# Editing a minibinder against a CENP-V/GFA domain protein

The target is a CENP-V/GFA domain-containing protein from Protostomia, and the sequence shown may be just one domain of it.

Target sequence: MTSEENSNKTEGEEQTPVKLVEITGGCHCGAVRYKAKTIEDVVLCDCNCSICAKKRLNGFVVRKEDFILLQGADNITIYTFNTGQAKHMFCKTCGVQSFYIPRSDPEGYSIMINCVDPGTVKSATKEAFDGRNWEQAVLTKHF

The starting design is a helical minibinder of 65 residues: PPLNMSERDFYALIRKVRRMRRQDERELLTARQYRRLLFYERILFYHEYYYRPDAKETVRELLNQ

Computed backbone of the complex, before any changes:
């Protein structure tokens, strides 16, 4: 499959049913590992809120039922703030955040694209999310 | 809090999502339809969180009927 250099996902994919593919990923040191199911052409949330900016978070959501933590549950620290709805999870050993529970999708996981093992995600397109104006932005978050 | 749905609109969306989830299980959705399914599920779960904290049936239970 040859995709266009601009990572535009509008043409052929909208005509054809997709199969969910299995992805794997994890932290840097290997203590935290997961598998999940998703489509191959993902849309990344590019949020401008303070924590996402500080962490440079770019992720796509998978449903909770499509995510399995393979190892490292006891090696994850959880950071919450404000209302506690977002649960930021990262490896206690290396500090890398490979996924988290976003405020927008409490029954999902946001998967950090940079921590997905290579070979399955075909394209990743960023879409801006104005997380500094979250209540309005979430109404139109189609990704 | 975001978007409040009427009971009628809520149950209409529940039915739509149930149909889309069955299509997803059969691998019949396009990529755009899959992303729309995730969006509709977000709306349902968010509505539950803000407006249905003590509901007799959860969104998860309703989707599995």
């Amino acid at each position: 499959m040859t995709s266009e250099e601009n990572s535009n996902k509008t043409e052929g994919e909208e005509q054809t049913p997709v199969k969910l593919v299995e992805i794997t990923g994890g932290c840097h040191c290997g203590a935290v590992r997961y598998k999940a199911k998703t489509i191959e052409d993902v849309v990344l949330c590019d949020c401008n809120c303070s924590i996402c900016a500080k962490k440079r978070l770019n992720g796509f959501v998978v449903r909770k039922e499509d995510f399995i933590l393979l190892q490292g549950a006891d090696n994850i620290t959880i950071y919450t703030f404000n209302t506690g709805q977002a649960k930021h999870m990262f490896c206690k050993t290396c500090g890398v955040q490979s996924f988290y529970i976003p405020r927008s999708d409490p029954e999902g996981y946001s998967i950090m694209i940079n921590c997905v093992d290579p070979g399955t995600v075909k394209s990743a397109t960023k879409e801006a999310f104005d997380g500094r104006n979250w209540e309005q932005a979430v109404l139109t978050k189609h990704f | 809090p975001p978007l409040n749905m009427s009971e009628r609109d809520f149950y209409a969306l529940i039915r739509k999502v149930r149909r889309m989830r069955r299509q997803d299980e059969r691998e019949l959705l396009t990529a755009r339809q899959y992303r729309r399914l995730l969006f509709y599920e977000r709306i349902l779960f968010y509505h539950e969180y803000y407006y249905r904290p003590d509901a007799k049936e959860t969104v998860r239970e309703l989707l599995n009927q």

The site combines the target's N-terminal stretch around Val18, strands bearing Ile39 and Arg63, a loop around Asp105, and the C-terminal region from Trp134 onward. All structures here are predicted, and each verdict on binding is computed from their interfaces rather than measured.

Every design edits the best design so far, initially the starting one, and is compared with it. Edited residues always belong to the binder.

## Design 1: Arg32 to Lys

Problem: What happens when Arg32, in helix 2, becomes Lys?

Solution: The edit is predicted to be neutral and is not kept. Arg32 only grazes the target's Glu14, and Lys makes no stable contact, so there is probably little to lose.

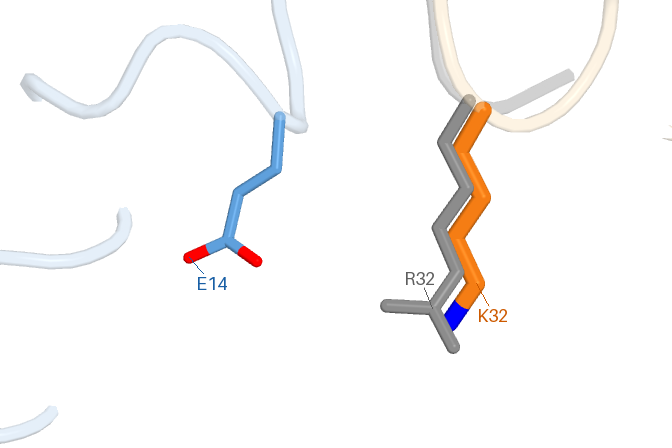
Arg32 to Lys near Glu14, with the old side chain gray, the new one orange and target residues blue. Throughout, dashed lines are the polar contacts of just the one model drawn; some don't hold up in repeat predictions, and the text doesn't count them.

## Design 2: Arg60 to Tyr

Problem: How does Tyr fare in place of Arg60 in helix 3?

Solution: Predicted affinity hardly moves, and Arg stays. Its salt bridges with the target's Glu65 and Glu107 give way to a faint touch on Glu65, suggesting that these charge pairs add little here.

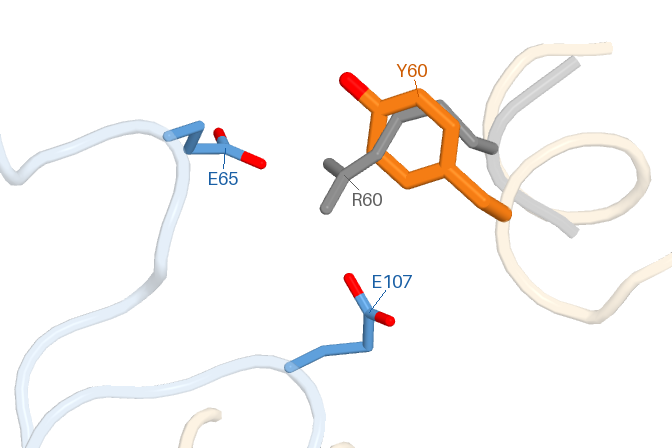
Arg60 to Tyr, with target Glu65 and Glu107.

## Design 3: Arg21 to Gln and Arg35 to Asn

Problem: What follows from making Arg21 in helix 1 Gln and Arg35 in helix 2 Asn?

Solution: Predicted affinity falls, and both edits are dropped. Gln21 avoids a like-charge encounter with the target's Arg63 but gives up the salt bridge to Glu65. Asn35 still packs on target Val43 and adds a hydrogen bond to the Asp41 backbone. The binder also shifts, trading contacts with the target's Ser104, Lys141 and His142 for others with Glu135 and Phe143. Neither edit can be blamed alone.

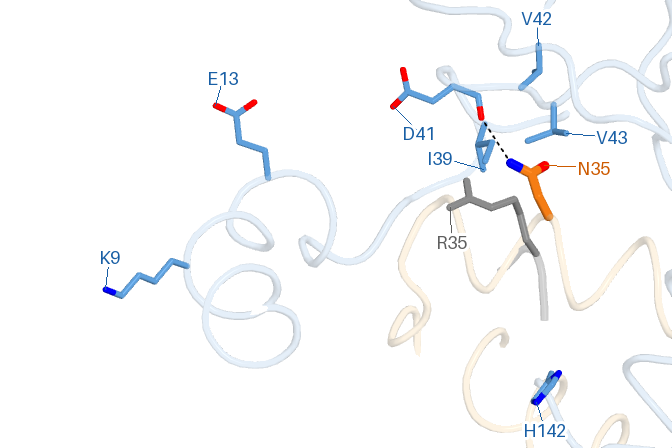
Arg35 to Asn, with target residues including Asp41 and Val43.

## Design 4: Leu29 to Ser and Leu38 to Met

Problem: What is the effect of Ser for Leu29, in the loop before helix 2, with Met for Leu38 within that helix?

Solution: The pair is predicted to be severely damaging and is discarded. Leu29 had a backbone-to-backbone hydrogen bond with the target's Val18, and Leu38 lay against target Arg63. The model now cannot place the binder reliably, and either edit could be responsible.

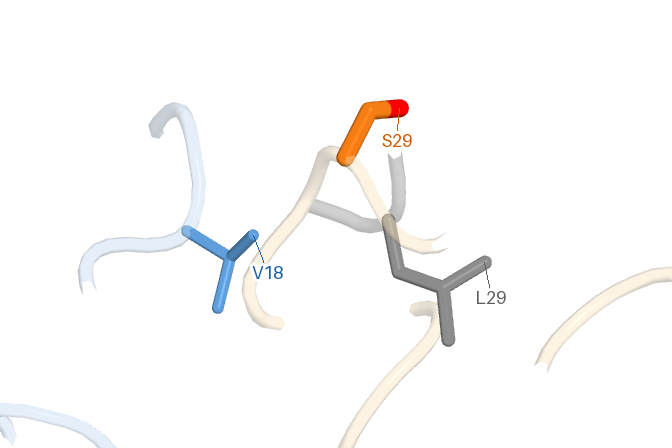
Leu29 to Ser, with target Val18.

## Design 5: Arg42 to Lys

Problem: How does the design respond to Lys at Arg42 in helix 2?

Solution: It is less likely to bind, by the model, so Arg stays. Lys still packs on the target's Ser104 and Asp105, but loses the salt bridge to Asp105 and the hydrogen bond to the Lys141 backbone. Charge alone seems insufficient: arginine's broad guanidinium group can engage several partners at once.

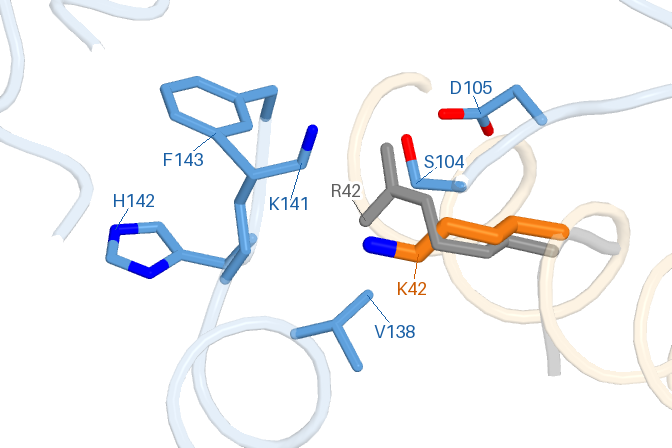
Arg42 to Lys, with target residues including Ser104, Asp105 and Lys141.

## Design 6: Leu38 to Phe and Phe45 to Leu

Problem: What happens when Leu38 becomes Phe and Phe45 becomes Leu, both in helix 2?

Solution: The swap is predicted to be tolerated, without gain, and is not kept. Phe38 extends the packing from the target's Arg63 to Val61 and Val62, while Leu45 rests on target Pro106 instead of Glu107. Binder Arg21 and Arg60 lose their salt bridges to target Glu65, so gains and losses may cancel.

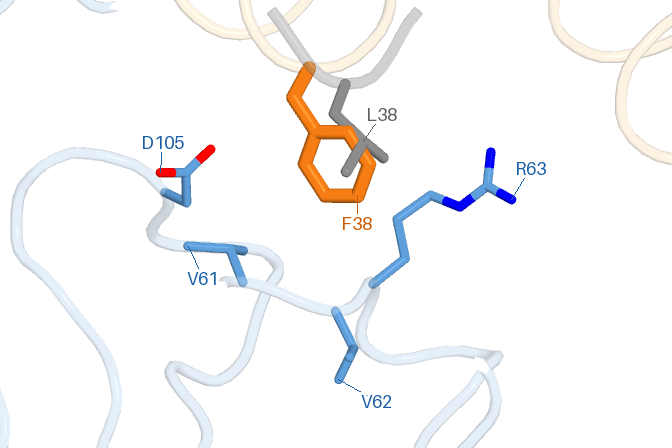
Leu38 to Phe, with target Val61, Val62, Arg63 and Asp105.

## Design 7: Phe39 to Trp

Problem: How does Trp compare with Phe39 in helix 2?

Solution: The edit is computed to be unfavorable, and Phe stays. Phe packs on the target's Lys141 and His142, whereas Trp meets Phe129, Val138 and Phe143. The new partners are hydrophobic, so the contacts do not readily explain the loss; the larger ring may fit less well.

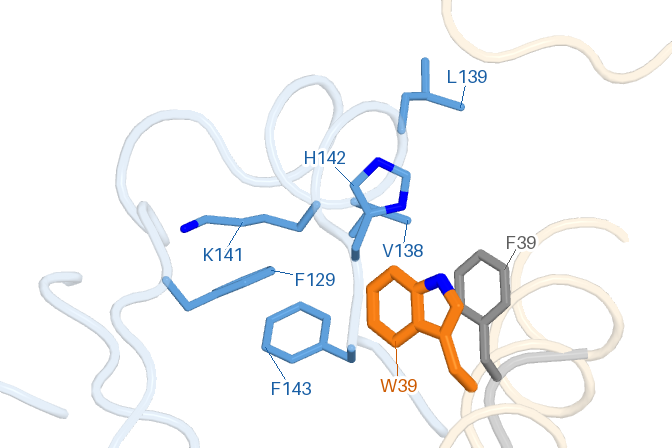
Phe39 to Trp, with target residues including Phe129, Val138, Lys141, His142 and Phe143.

## Design 8: Tyr34 to Asn

Problem: What does Asn do in place of Tyr34 in helix 2?

Solution: Predicted affinity falls, and the edit is dropped. Tyr covers the target's Leu20 and Ile39, while Asn scarcely reaches Ile39. Binder Leu38 moves from target Arg63 to Val61, and binder Thr30 gains a hydrogen bond to the target's Glu14 backbone. A short polar side chain probably leaves the hydrophobic patch poorly covered.

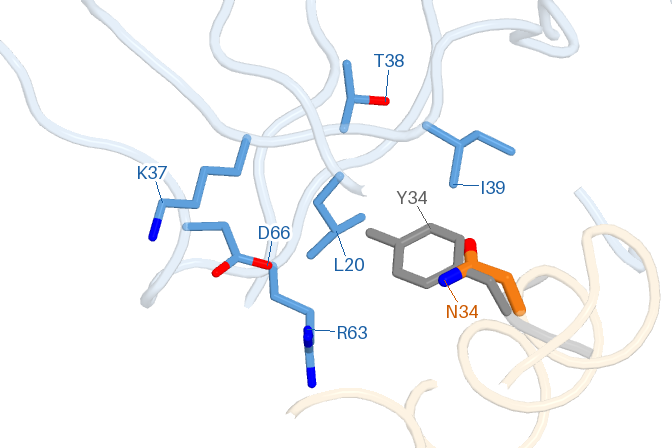
Tyr34 to Asn, with target residues including Leu20, Ile39 and Arg63.

## Design 9: Leu3 to Met and Tyr46 to His

Problem: What comes of changing Leu3, near the N-terminus, to Met and Tyr46, in helix 2, to His?

Solution: Together they are predicted to be neutral, and neither is kept. Met3, like Leu, just brushes the target's Leu139. His46 preserves the packing on target Trp134, perhaps because it too is a flat ring, and adds a hydrogen bond to the Ser104 backbone.

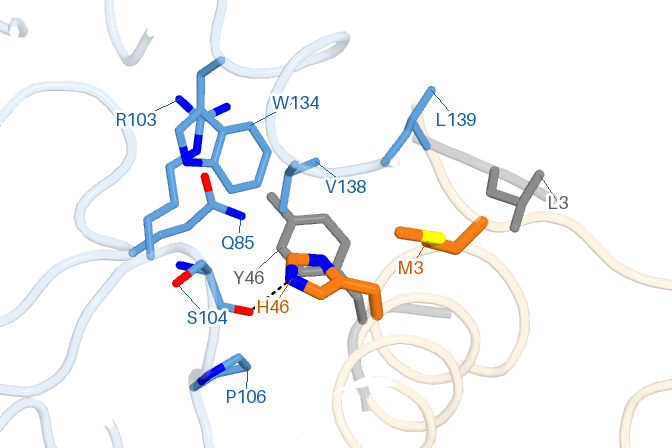
Tyr46 to His and Leu3 to Met, with target residues including Ser104, Trp134 and Leu139.

## Design 10: Leu29 to His

Problem: What happens when loop residue Leu29 becomes His?

Solution: The design is far less likely to bind, by the model, and Leu stays. No dependable pose remains to show the backbone hydrogen bond with the target's Val18. His has the same backbone groups, so the side chain evidently matters. As with Ser, polarity may be the trouble.

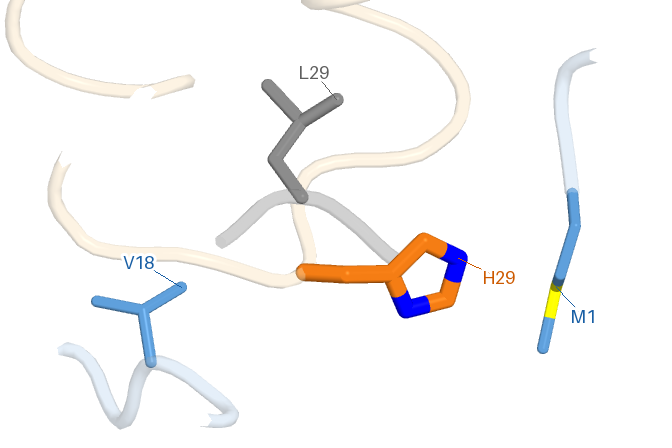
Leu29 to His, with target Met1 and Val18.

## Design 11: Thr30 to Ile

Problem: How does Ile fare at Thr30, just before helix 2?

Solution: It is predicted to be strongly deleterious and is discarded. Thr packs on the target's Glu14 and Gln15, but with Ile the binder's placement becomes uncertain. A threonine hydroxyl often caps the start of a helix, which Ile cannot do, though the contacts do not establish this cause.

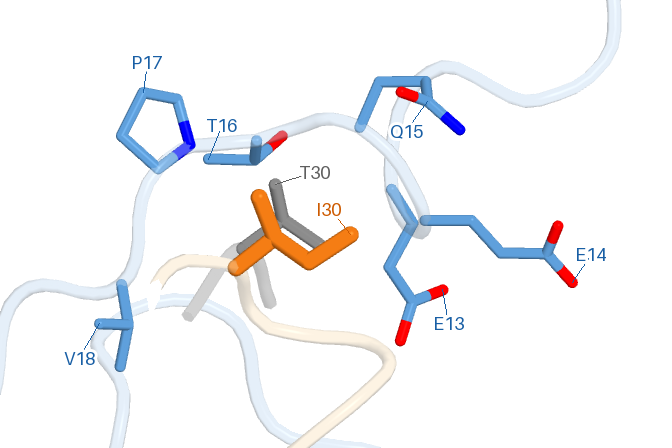
Thr30 to Ile, with target residues Glu13 through Val18.

## Design 12: Asp24 to Val and Glu27 to Gly

Problem: What follows when Asp24 in helix 1 becomes Val and Glu27 in the next loop becomes Gly?

Solution: Predicted affinity rises, making this the best design so far. Val24 trades a salt bridge with the target's Arg63 for packing on Leu20. Gly27 gives up contact with target Lys19 and only skims Pro17 and Val18. Binder Glu41 now packs on target Arg63, though close to the like-charged Glu65, and binder Arg42 reaches target Val138. Nonpolar contact or a more pliable loop may help, but the edits cannot be credited separately.

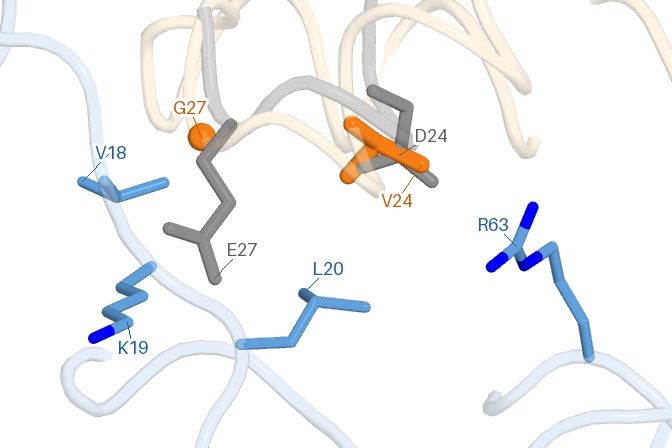
Glu27 to Gly and Asp24 to Val, with target Val18, Lys19, Leu20 and Arg63.

## Design 13: Arg32 to Lys

Problem: With Val24 and Gly27 in place, what does Lys at Arg32 do?

Solution: Predicted affinity is again essentially unchanged, and Arg stays. As before, only a marginal contact with the target's Glu14 disappears.

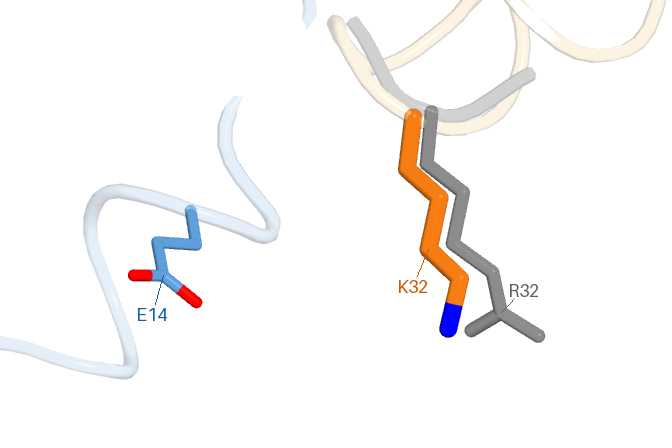
Arg32 to Lys, with target Glu14.

## Design 14: Leu29 to Phe and Tyr49 to Lys

Problem: What is the effect of Phe at loop residue Leu29 together with Lys at Tyr49 in helix 2?

Solution: The pair is predicted to be beneficial and gives the new best design so far. Phe29 keeps the backbone hydrogen bond with the target's Val18 and adds packing on Val18, Lys19 and Leu20, while binder Val24 leaves Leu20. Lys49 packs on target Pro106, where Tyr had only a light touch on Gln85. Binder Arg35 gains a hydrogen bond to the target's Asp41 backbone, and binder Tyr50 packs on target Gln85. A preference for hydrophobic residues at position 29 would fit Leu, Phe, Ser and His alike, though Lys49 may share the credit.

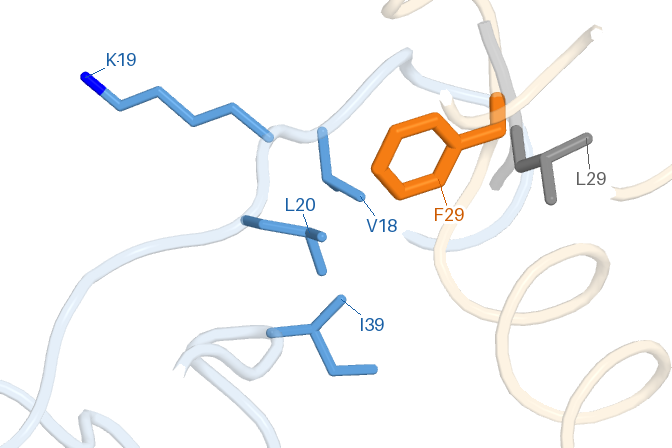
Leu29 to Phe, with target Val18, Lys19, Leu20 and Ile39.

## Design 15: Tyr34 to Gln and Arg60 to Tyr

Problem: What happens when Tyr34 in helix 2 becomes Gln and Arg60 in helix 3 becomes Tyr?

Solution: Predicted affinity falls sharply, and both edits are dropped. Tyr34 covered the target's Leu20 and Ile39, and Arg60 paired with Glu65 and Glu107, but now no convincing pose emerges. Earlier, Tyr60 alone was neutral and Asn34 unfavorable, so losing the ring at position 34 is the likelier cause.

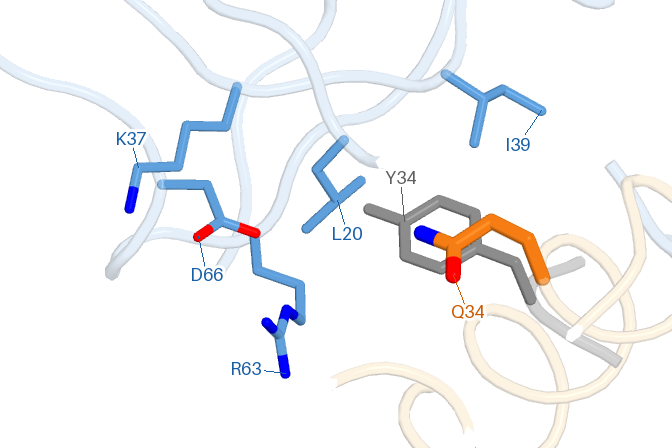
Tyr34 to Gln, with target residues including Leu20 and Ile39.

## Design 16: Leu37 to Met

Problem: How does Met compare with Leu37 in helix 2?

Solution: The edit is computed to be unfavorable, so Leu stays. Met packs on the target's Arg63, which Leu hardly reaches, and binder Glu41 is no longer close to target Glu65. Both changes look helpful, so the contacts leave this result unexplained.

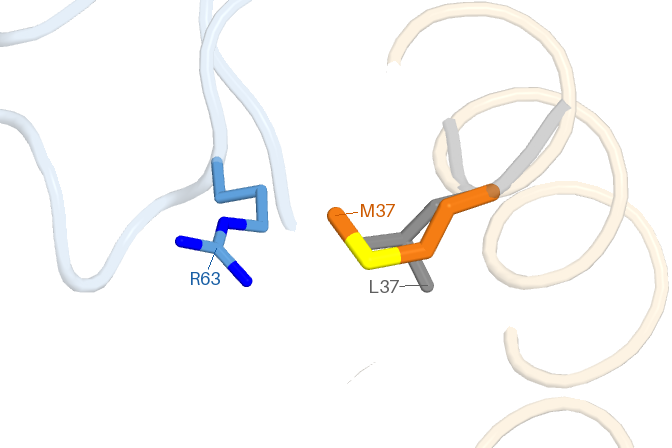
Leu37 to Met, with target Arg63.

## Design 17: Arg42 to His

Problem: What does His do in place of Arg42 in helix 2?

Solution: It is predicted to be deleterious and is not kept. His packs on the target's Ser104 and Asp105 and hydrogen-bonds to Ser104, but loses the Asp105 salt bridge and Arg's backbone hydrogen bond, by now made to Val138. Binder Tyr46 gains contacts with target Ser104 and Glu135, while binder Phe39 leaves target Leu139. Like Lys, His seems unable to link the target's loop and C-terminal region.

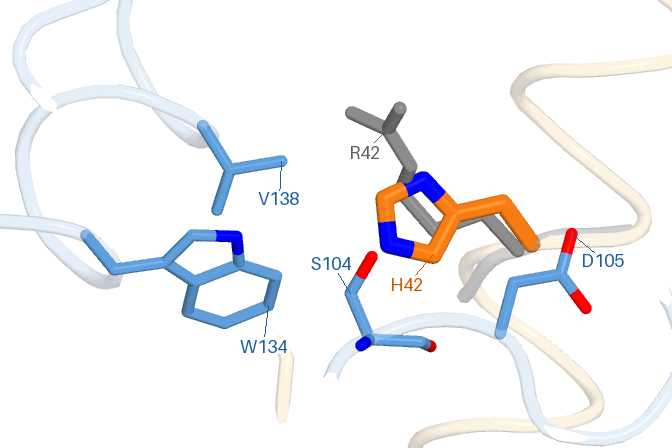
Arg42 to His, with target Ser104, Asp105, Trp134 and Val138.

## Design 18: Pro2 to Ser

Problem: What comes of changing Pro2, near the N-terminus, to Ser?

Solution: The edit is predicted to be advantageous and is carried forward. Pro packed on the target's Leu139, whereas Ser has no lasting contact, and binder Glu48 comes near the like-charged target Glu107. Neither change accounts for the gain.

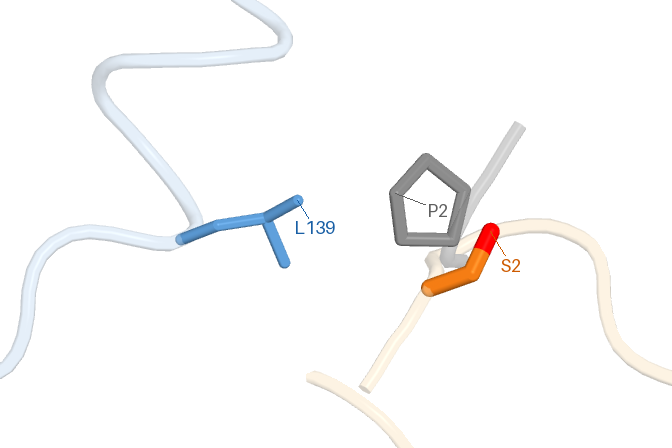
Pro2 to Ser, with target Leu139.

## What this target wants from a binder

The best design overall is design 18, which carries Pro2 to Ser, Asp24 to Val, Glu27 to Gly, Leu29 to Phe and Tyr49 to Lys. By the model, it is far more likely to bind than the starting design, and its interface is predicted with confidence.

Final sequence: PSLNMSERDFYALIRKVRRMRRQVERGLFTARQYRRLLFYERILFYHEKYYRPDAKETVRELLNQ

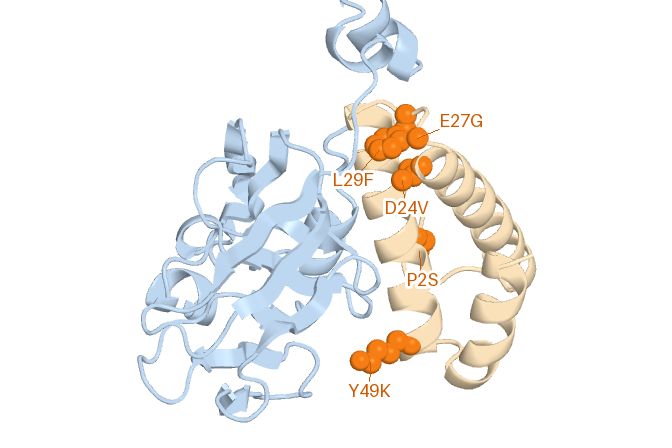
The final complex, with the target pale blue, the binder pale orange and side chains that differ from the start as orange spheres.

The predictions favor a binder anchored by helix 2 and the loop before it. In that loop, they favor a hydrophobic residue at position 29, with Phe lying along the target's Val18 to Leu20, and Thr at 30 beside target Glu14 and Gln15. In the helix, they favor Tyr34 over the target's Leu20 and Ile39, Phe39 against its C-terminal region, and Arg42 linking its Asp105 to the Val138 backbone.

Val24 with Gly27, and Phe29 with Lys49, are supported only as pairs. Binder positions 32 and 60 look more forgiving, as do 3, 38, 45 and 46 in the combinations tried.

The predictions argue against polar residues at 29, Ile at 30, amide side chains at 34, Met at 37, Trp at 39, Lys or His at 42, and Gln21 combined with Asn35. An added contact does not by itself mean higher predicted affinity.